The target is a phosphohistidine phosphatase from Sulfuricurvum.

Target sequence: MHMKTLYLIRHAKSDRNDPSLSDYDRPLNKRGMNDAPLMGSILLKSGIHPDLILSSPALRAKTTAIAIAQALSYPTDSIRYDHALYASDVETILTLIRDVPVSVDTLFVFGHNPEFTECANLIMGGNIDNIPTCGVVAMRLKNDSWESIGENSAELRGFDFPKKHG

Starting nanobody, numbered sequentially along the chain: QVQLQESGGGLVQPGGSLRLSCAASGSTSGILYLGWYRQDPGKGRELVALIDFFGFTNYAGSVKGRFTISRDNAKNTVYLEMSSLKPEDTAVYYCNAIAAVNEYGNEYFWGQGTQVTVSS

All structures and binding effects described here come from computation, and none has been measured.

The first round makes E103Q in the binder's CDR3, and binding to the target would probably be unaffected. E103 lies against the target's R31, forming a salt bridge and a backbone-to-backbone hydrogen bond. Glutamine gives up the salt bridge but keeps the packing and the backbone bond, and adds another to the target's K30. The charge therefore seems dispensable here. The starting design remains the template, the best design so far, on which each new mutation is made.

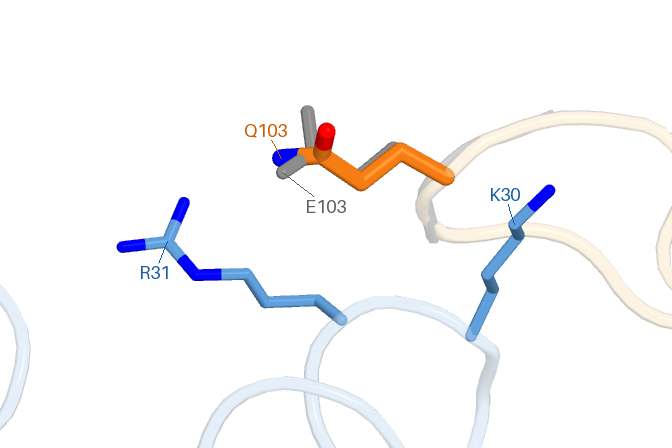
E103Q beside the target's K30 and R31, with the old side chain in gray, the new one in orange and target residues in blue. Here and below, any dashes link polar atoms that lie close in one sampled model; some don't hold up in repeat predictions, and the text doesn't count them.

Y108R, also in CDR3, appears to impair binding severely. The tyrosine hydrogen-bonds to the target's D15 and rests against D15, D18, L21 and P27, whereas the arginine variant cannot be placed reliably on the target. Arginine might seem a good match for two aspartates, but it probably cannot replace a flat ring against leucine and proline. The mutation is dropped.

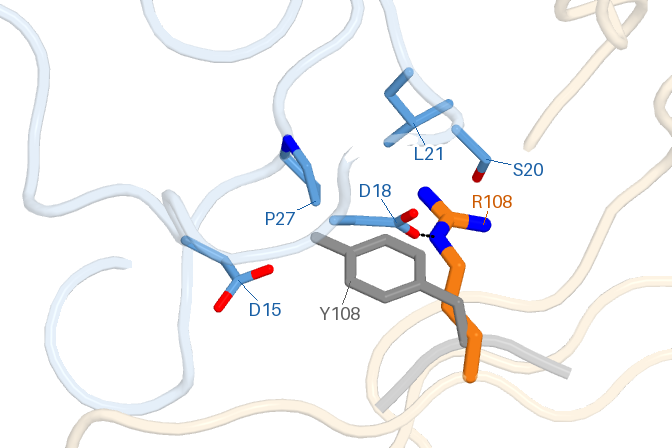
Y108R with the target's D15, D18, S20, L21 and P27.

Bearing N58H in CDR2, the binder is predicted to bind more strongly. The asparagine only grazes the target's L59, K62 and I66, while histidine settles against L59, K62 and T63. A larger ring that is still polar plausibly suits this partly hydrophobic, partly charged helical surface. A backbone hydrogen bond also forms between the binder's R45 and the target's S20, though it arose with E103Q too and brought no gain there. N58H joins the template.

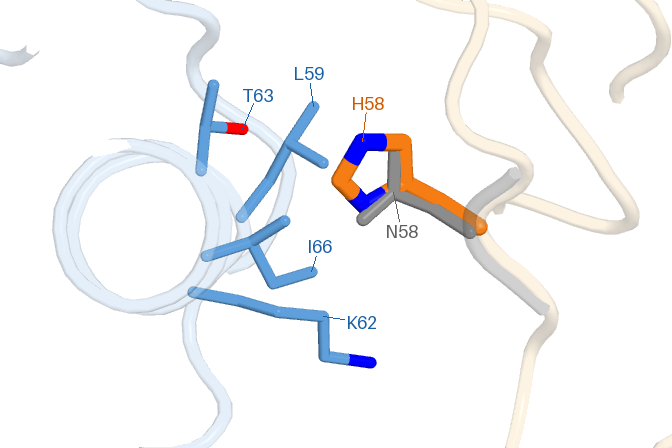
N58H with the target's L59, K62, T63 and I66.

With D52L in CDR2, the modelled grip on the target loosens. The aspartate just brushes the target's M33 and T63, and leucine brushes only T63. The larger changes are nearby: the binder's F54 loses its packing on the target's M33 and P37, and H58 loses T63. New contacts from the binder's L50 to the target's L59, and from H58 to K62, apparently do not compensate. D52 may help position its neighbors, and it stays.

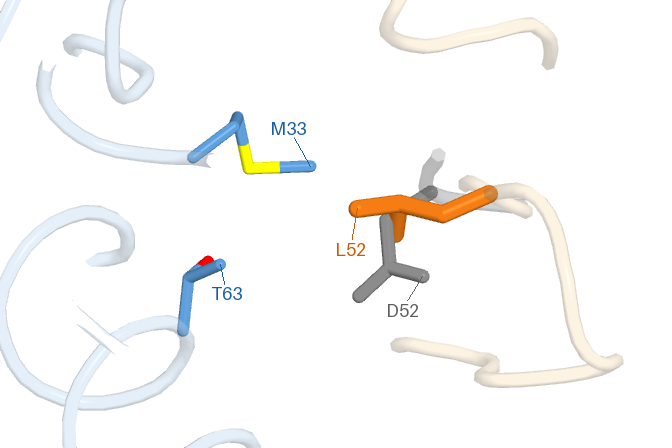
D52L with the target's M33 and T63.

Put simply, Y33R in CDR1 is expected to make the binder stick far less tightly. Y33 packs against the target's P27, M33 and L59 and hydrogen-bonds to both T63 and the backbone of L28. With arginine, no dependable binding arrangement emerges. A flexible, charged side chain is probably a poor fit for this largely hydrophobic site, and the template keeps its tyrosine.

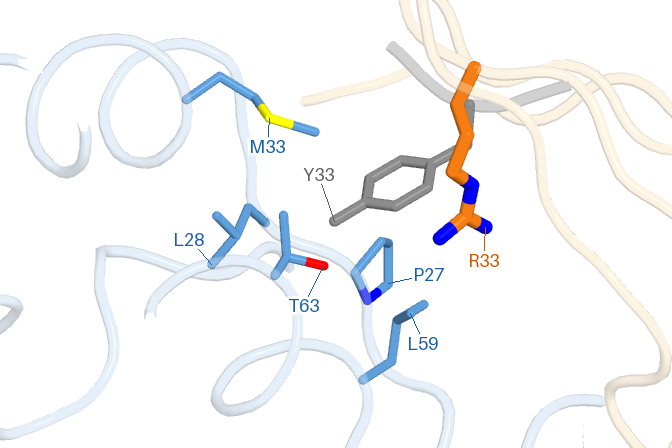
Y33R overlaid on the template's pose, with the target's P27, L28, M33, L59 and T63.

If E103L were made in this template, binding would probably be badly compromised. The glutamate's salt bridge, packing and backbone bond with the target's R31 give way to a complex too uncertain to interpret. Losing the charge is not a sufficient explanation, since glutamine was tolerated, and the contacts offer no other. E103 is retained.

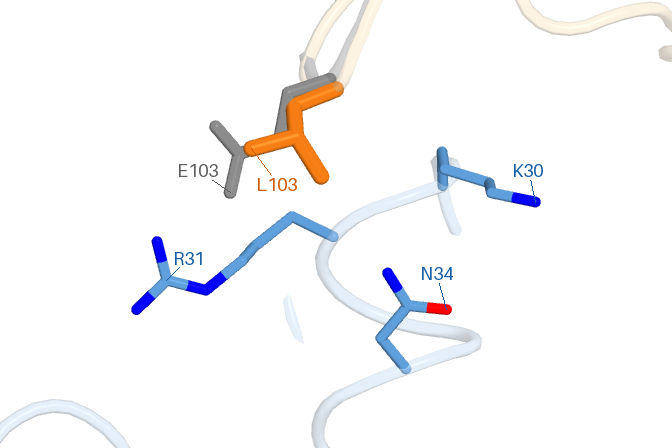
E103L with the target's K30, R31 and N34.

Y33E/Y108G appears to weaken binding drastically, leaving no credible pose. Glutamate puts a charge where the CDR1 ring met the target's P27, M33 and L59. Glycine removes the CDR3 side chain that covered L21 and P27 and bonded to D15. Either could be enough to cause the loss, and neither is kept.

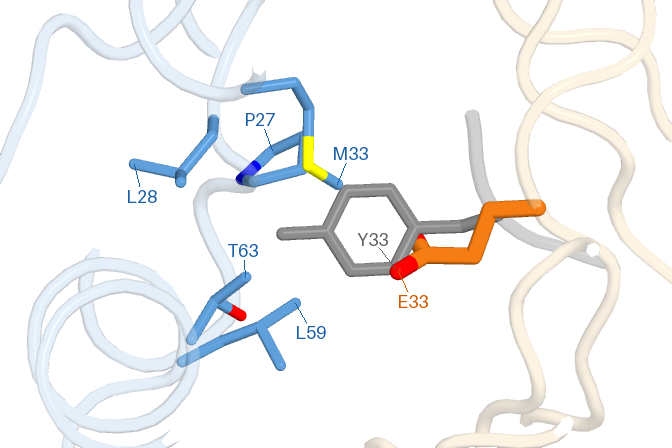
Y33E overlaid on the template's pose, with the target's P27, L28, M33, L59 and T63.

Carrying G30N/F56L, the binder is computed to bind much less strongly. G30 in CDR1 has no lasting contact with the target, while F56 in CDR2 lies against the target's I66 and Q70. The variant's position on the target is unresolved. Leucine may cover that helix less well than a ring, or the loop may need glycine's flexibility, but the pair does not separate these possibilities. Both are discarded.

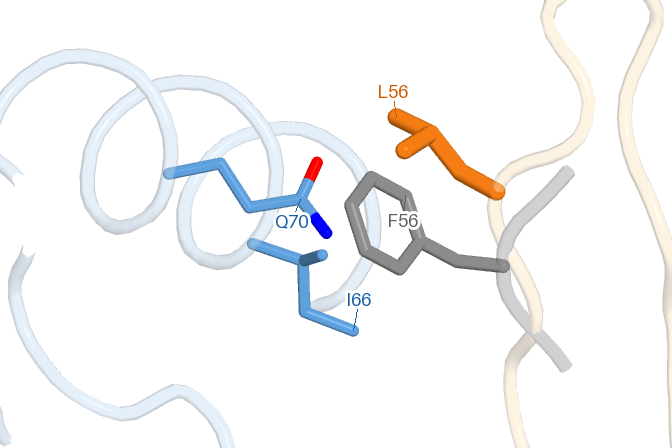
F56L with the target's I66 and Q70.

For the CDR2 pair D52E/F56Y, the predicted grip loosens sharply. Both mutations are conservative: one lengthens an acid at the edge of the target's M33 and T63, and the other adds a hydroxyl to the ring on I66 and Q70. Even so, no trustworthy complex results. The loop may have little room for extra atoms, though the blame cannot be assigned to either mutation. The template is unchanged.

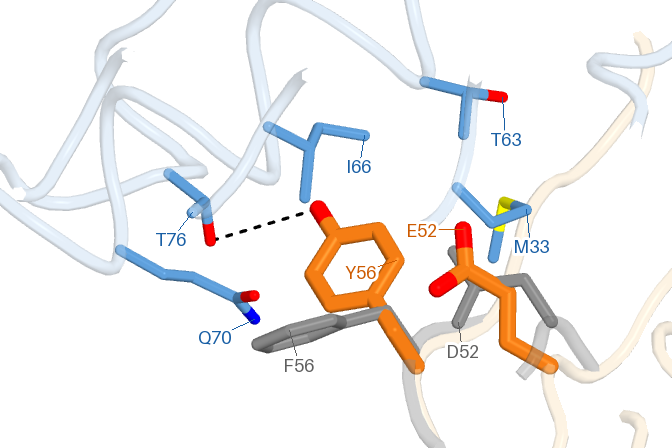
D52E/F56Y with the target's M33, T63, I66, Q70 and T76.

In short, L32I in CDR1 is predicted to make the binder hold on far less tightly. Leucine nestles against the target's N29, K30 and M33, and the isoleucine variant finds no convincing pose. The two residues match in size and hydrophobicity, so branching closer to the backbone may be what disturbs the fit or the loop. L32 stays.

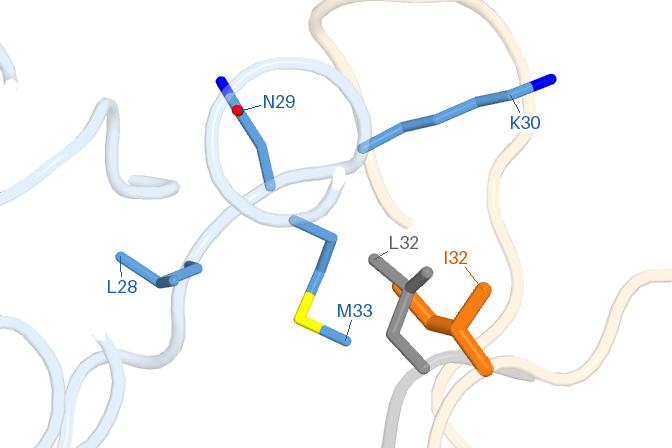
L32I with the target's L28, N29, K30 and M33.

Were Y33F/Y108H introduced, binding would probably suffer greatly. Both positions remain aromatic, but phenylalanine lacks the hydroxyl for bonding to the target's L28 backbone and T63, and histidine has a shorter reach toward D15. The complex is again too uncertain to show new contacts. Rings alone seem insufficient at these two positions taken together, and both tyrosines remain.

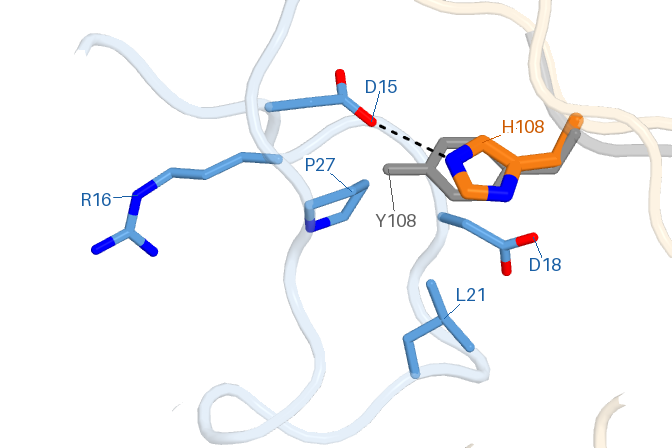
Y108H with the target's D15, R16, D18, L21 and P27.

G105N in CDR3 appears to improve binding. Glycine only skims the target's D15, and asparagine skims both D15 and R16. Elsewhere, the binder's E103 gains a backbone hydrogen bond to the target's K30, while the one between the binder's R45 and the target's S20 disappears. A neutral polar side chain is reasonable beside this charged loop, but such light contacts hardly explain the gain, which may come from how CDR3 sits. G105N is carried forward.

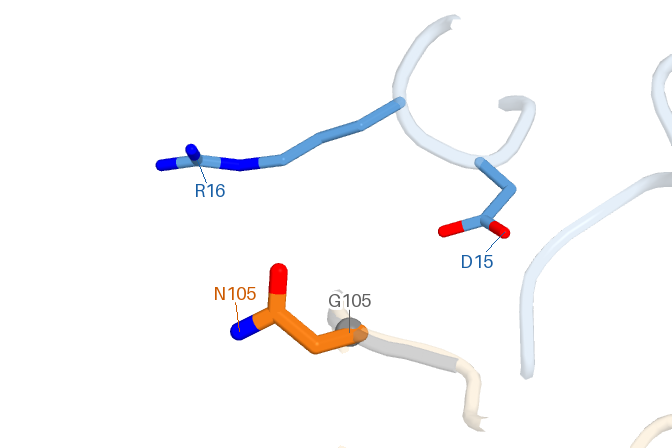
G105N with the target's D15 and R16.

Bearing F54W/V101E, the binder is expected to bind more strongly. In CDR2, F54 packs on the target's M33, P37 and A67, and tryptophan keeps all three while also reaching T63. Position 101 in CDR3 makes no sustained contact as either valine or glutamate. The broader ring on a mostly nonpolar patch is a plausible cause, but neither mutation is tested alone, so the gain belongs to the pair. Both enter the template.

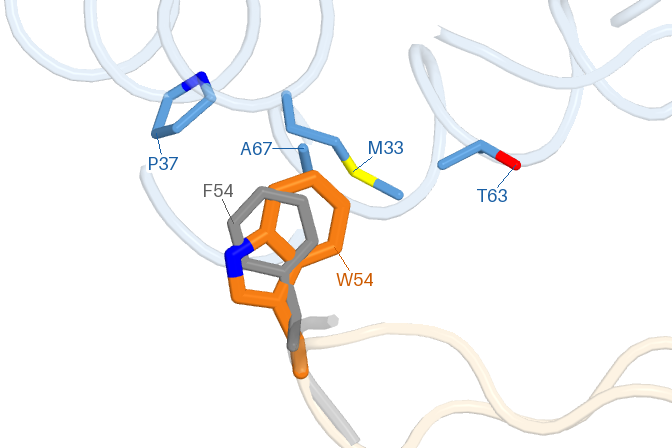
F54W with the target's M33, P37, T63 and A67.

E103L is tried again on the updated template, and the computed grip neither tightens nor loosens. Leucine loses the salt bridge to the target's R31, but keeps the backbone bonds to K30 and R31 and packs on both residues. As with glutamine, the backbone seems to matter more than the charge. The contrast with the earlier leucine round suggests that the intervening mutations make the binder more tolerant, though the contacts do not show how. With nothing gained, E103 stays.

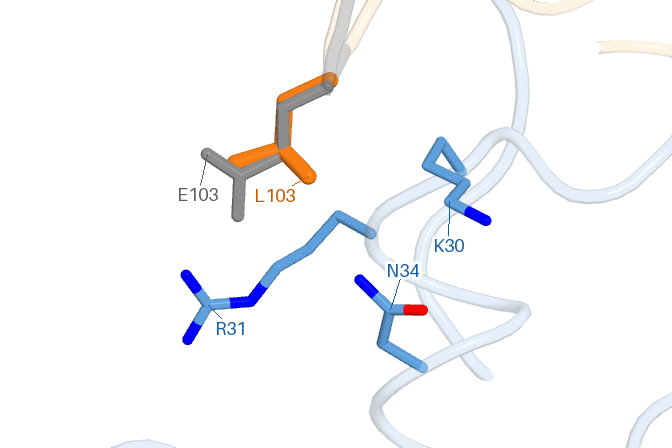
E103L with the target's K30, R31 and N34.

Put simply, S29D/T57A should leave the binder sticking about as before, according to the prediction. Neither position 29 in CDR1 nor position 57 in CDR2 makes steady contact with the target, before or after. That probably explains why an added charge and a trimmed side chain pass unnoticed. The pair is not adopted.

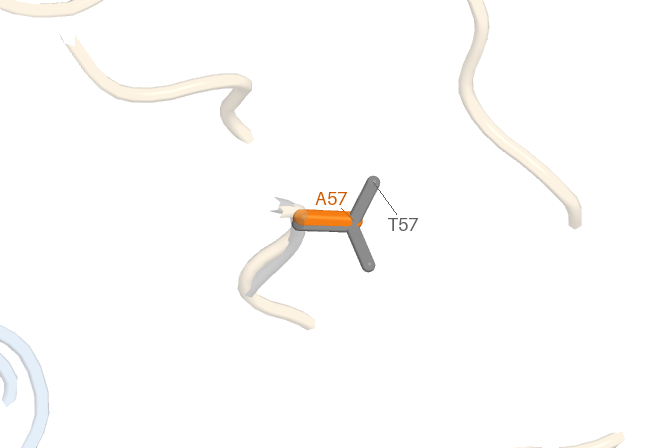
T57A, with no target residue near enough to be drawn.

If Y33F/F56H were made, binding would probably be compromised. F33 still packs on the target's P27, M33 and T63, but loses L59 and both hydrogen bonds, to T63 and the L28 backbone. H56 keeps the target's I66 and Q70 and gains a hydrogen bond to Q70, but no longer touches T76. The missing tyrosine hydroxyl is a likely contributor, although the smaller, more polar ring at 56 may share the cost. Neither mutation is kept.

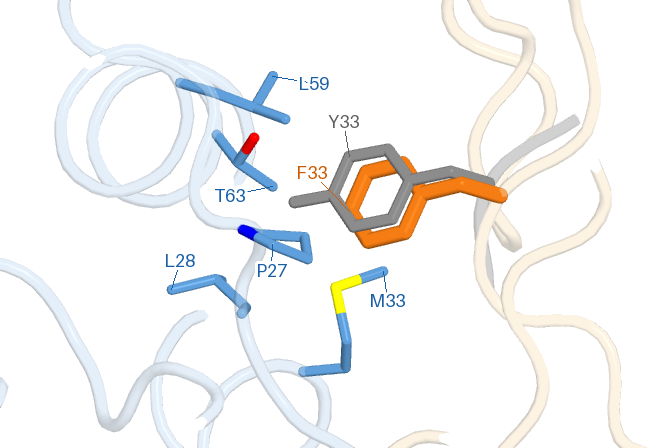
Y33F with the target's P27, L28, M33, L59 and T63.

The best design overall carries F54W/N58H/V101E/G105N. It is predicted to bind far better than the starting nanobody, and its interface is modelled with confidence.

Final sequence: QVQLQESGGGLVQPGGSLRLSCAASGSTSGILYLGWYRQDPGKGRELVALIDFWGFTHYAGSVKGRFTISRDNAKNTVYLEMSSLKPEDTAVYYCNAIAAENEYNNEYFWGQGTQVTVSS

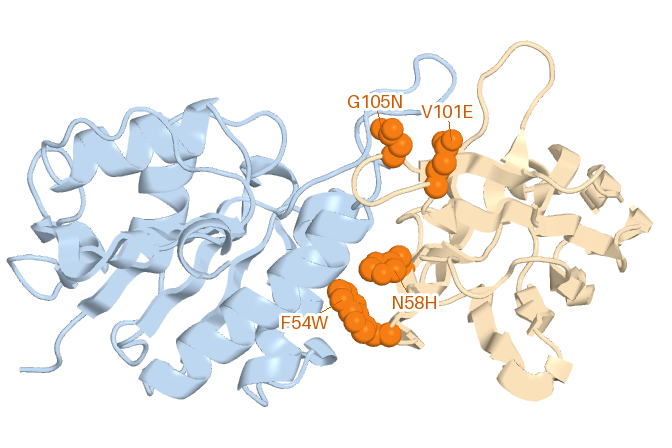
The final complex, with the target in pale blue, the binder in pale orange and the side chains that differ from the start as orange spheres.

For this target, the predictions favor a binder that keeps tyrosine at 33 and 108. Each combines ring packing around the target's P27 with hydrogen bonding, Y33 to T63 and the L28 backbone, and Y108 to D15. Position 32 favors leucine against the target's N29, K30 and M33. In CDR2 the preference is for rings along the target's helices: histidine at 58 on L59, K62 and T63, phenylalanine at 56 on I66, Q70 and T76, and tryptophan at 54 on M33, P37, T63 and A67, the last supported only together with E101.

In CDR3, the predictions favor asparagine over glycine at 105, and backbone bonding from 103 to the target's K30 and R31. Glutamate is a safe choice at 103, although its charge appears optional. The binder's Y104 and N106, never varied, add hydrogen bonds to the target's D15, L28, N29 and R31, while framework residues L47 and W110 rest on the target's D25 and L21. Positions 29 and 57 look permissive.

The changes to avoid are arginine at either key tyrosine, isoleucine at 32 and leucine at 52. Every pair that replaces Y33 or F56 is also predicted to weaken binding, even when the substitutions look conservative.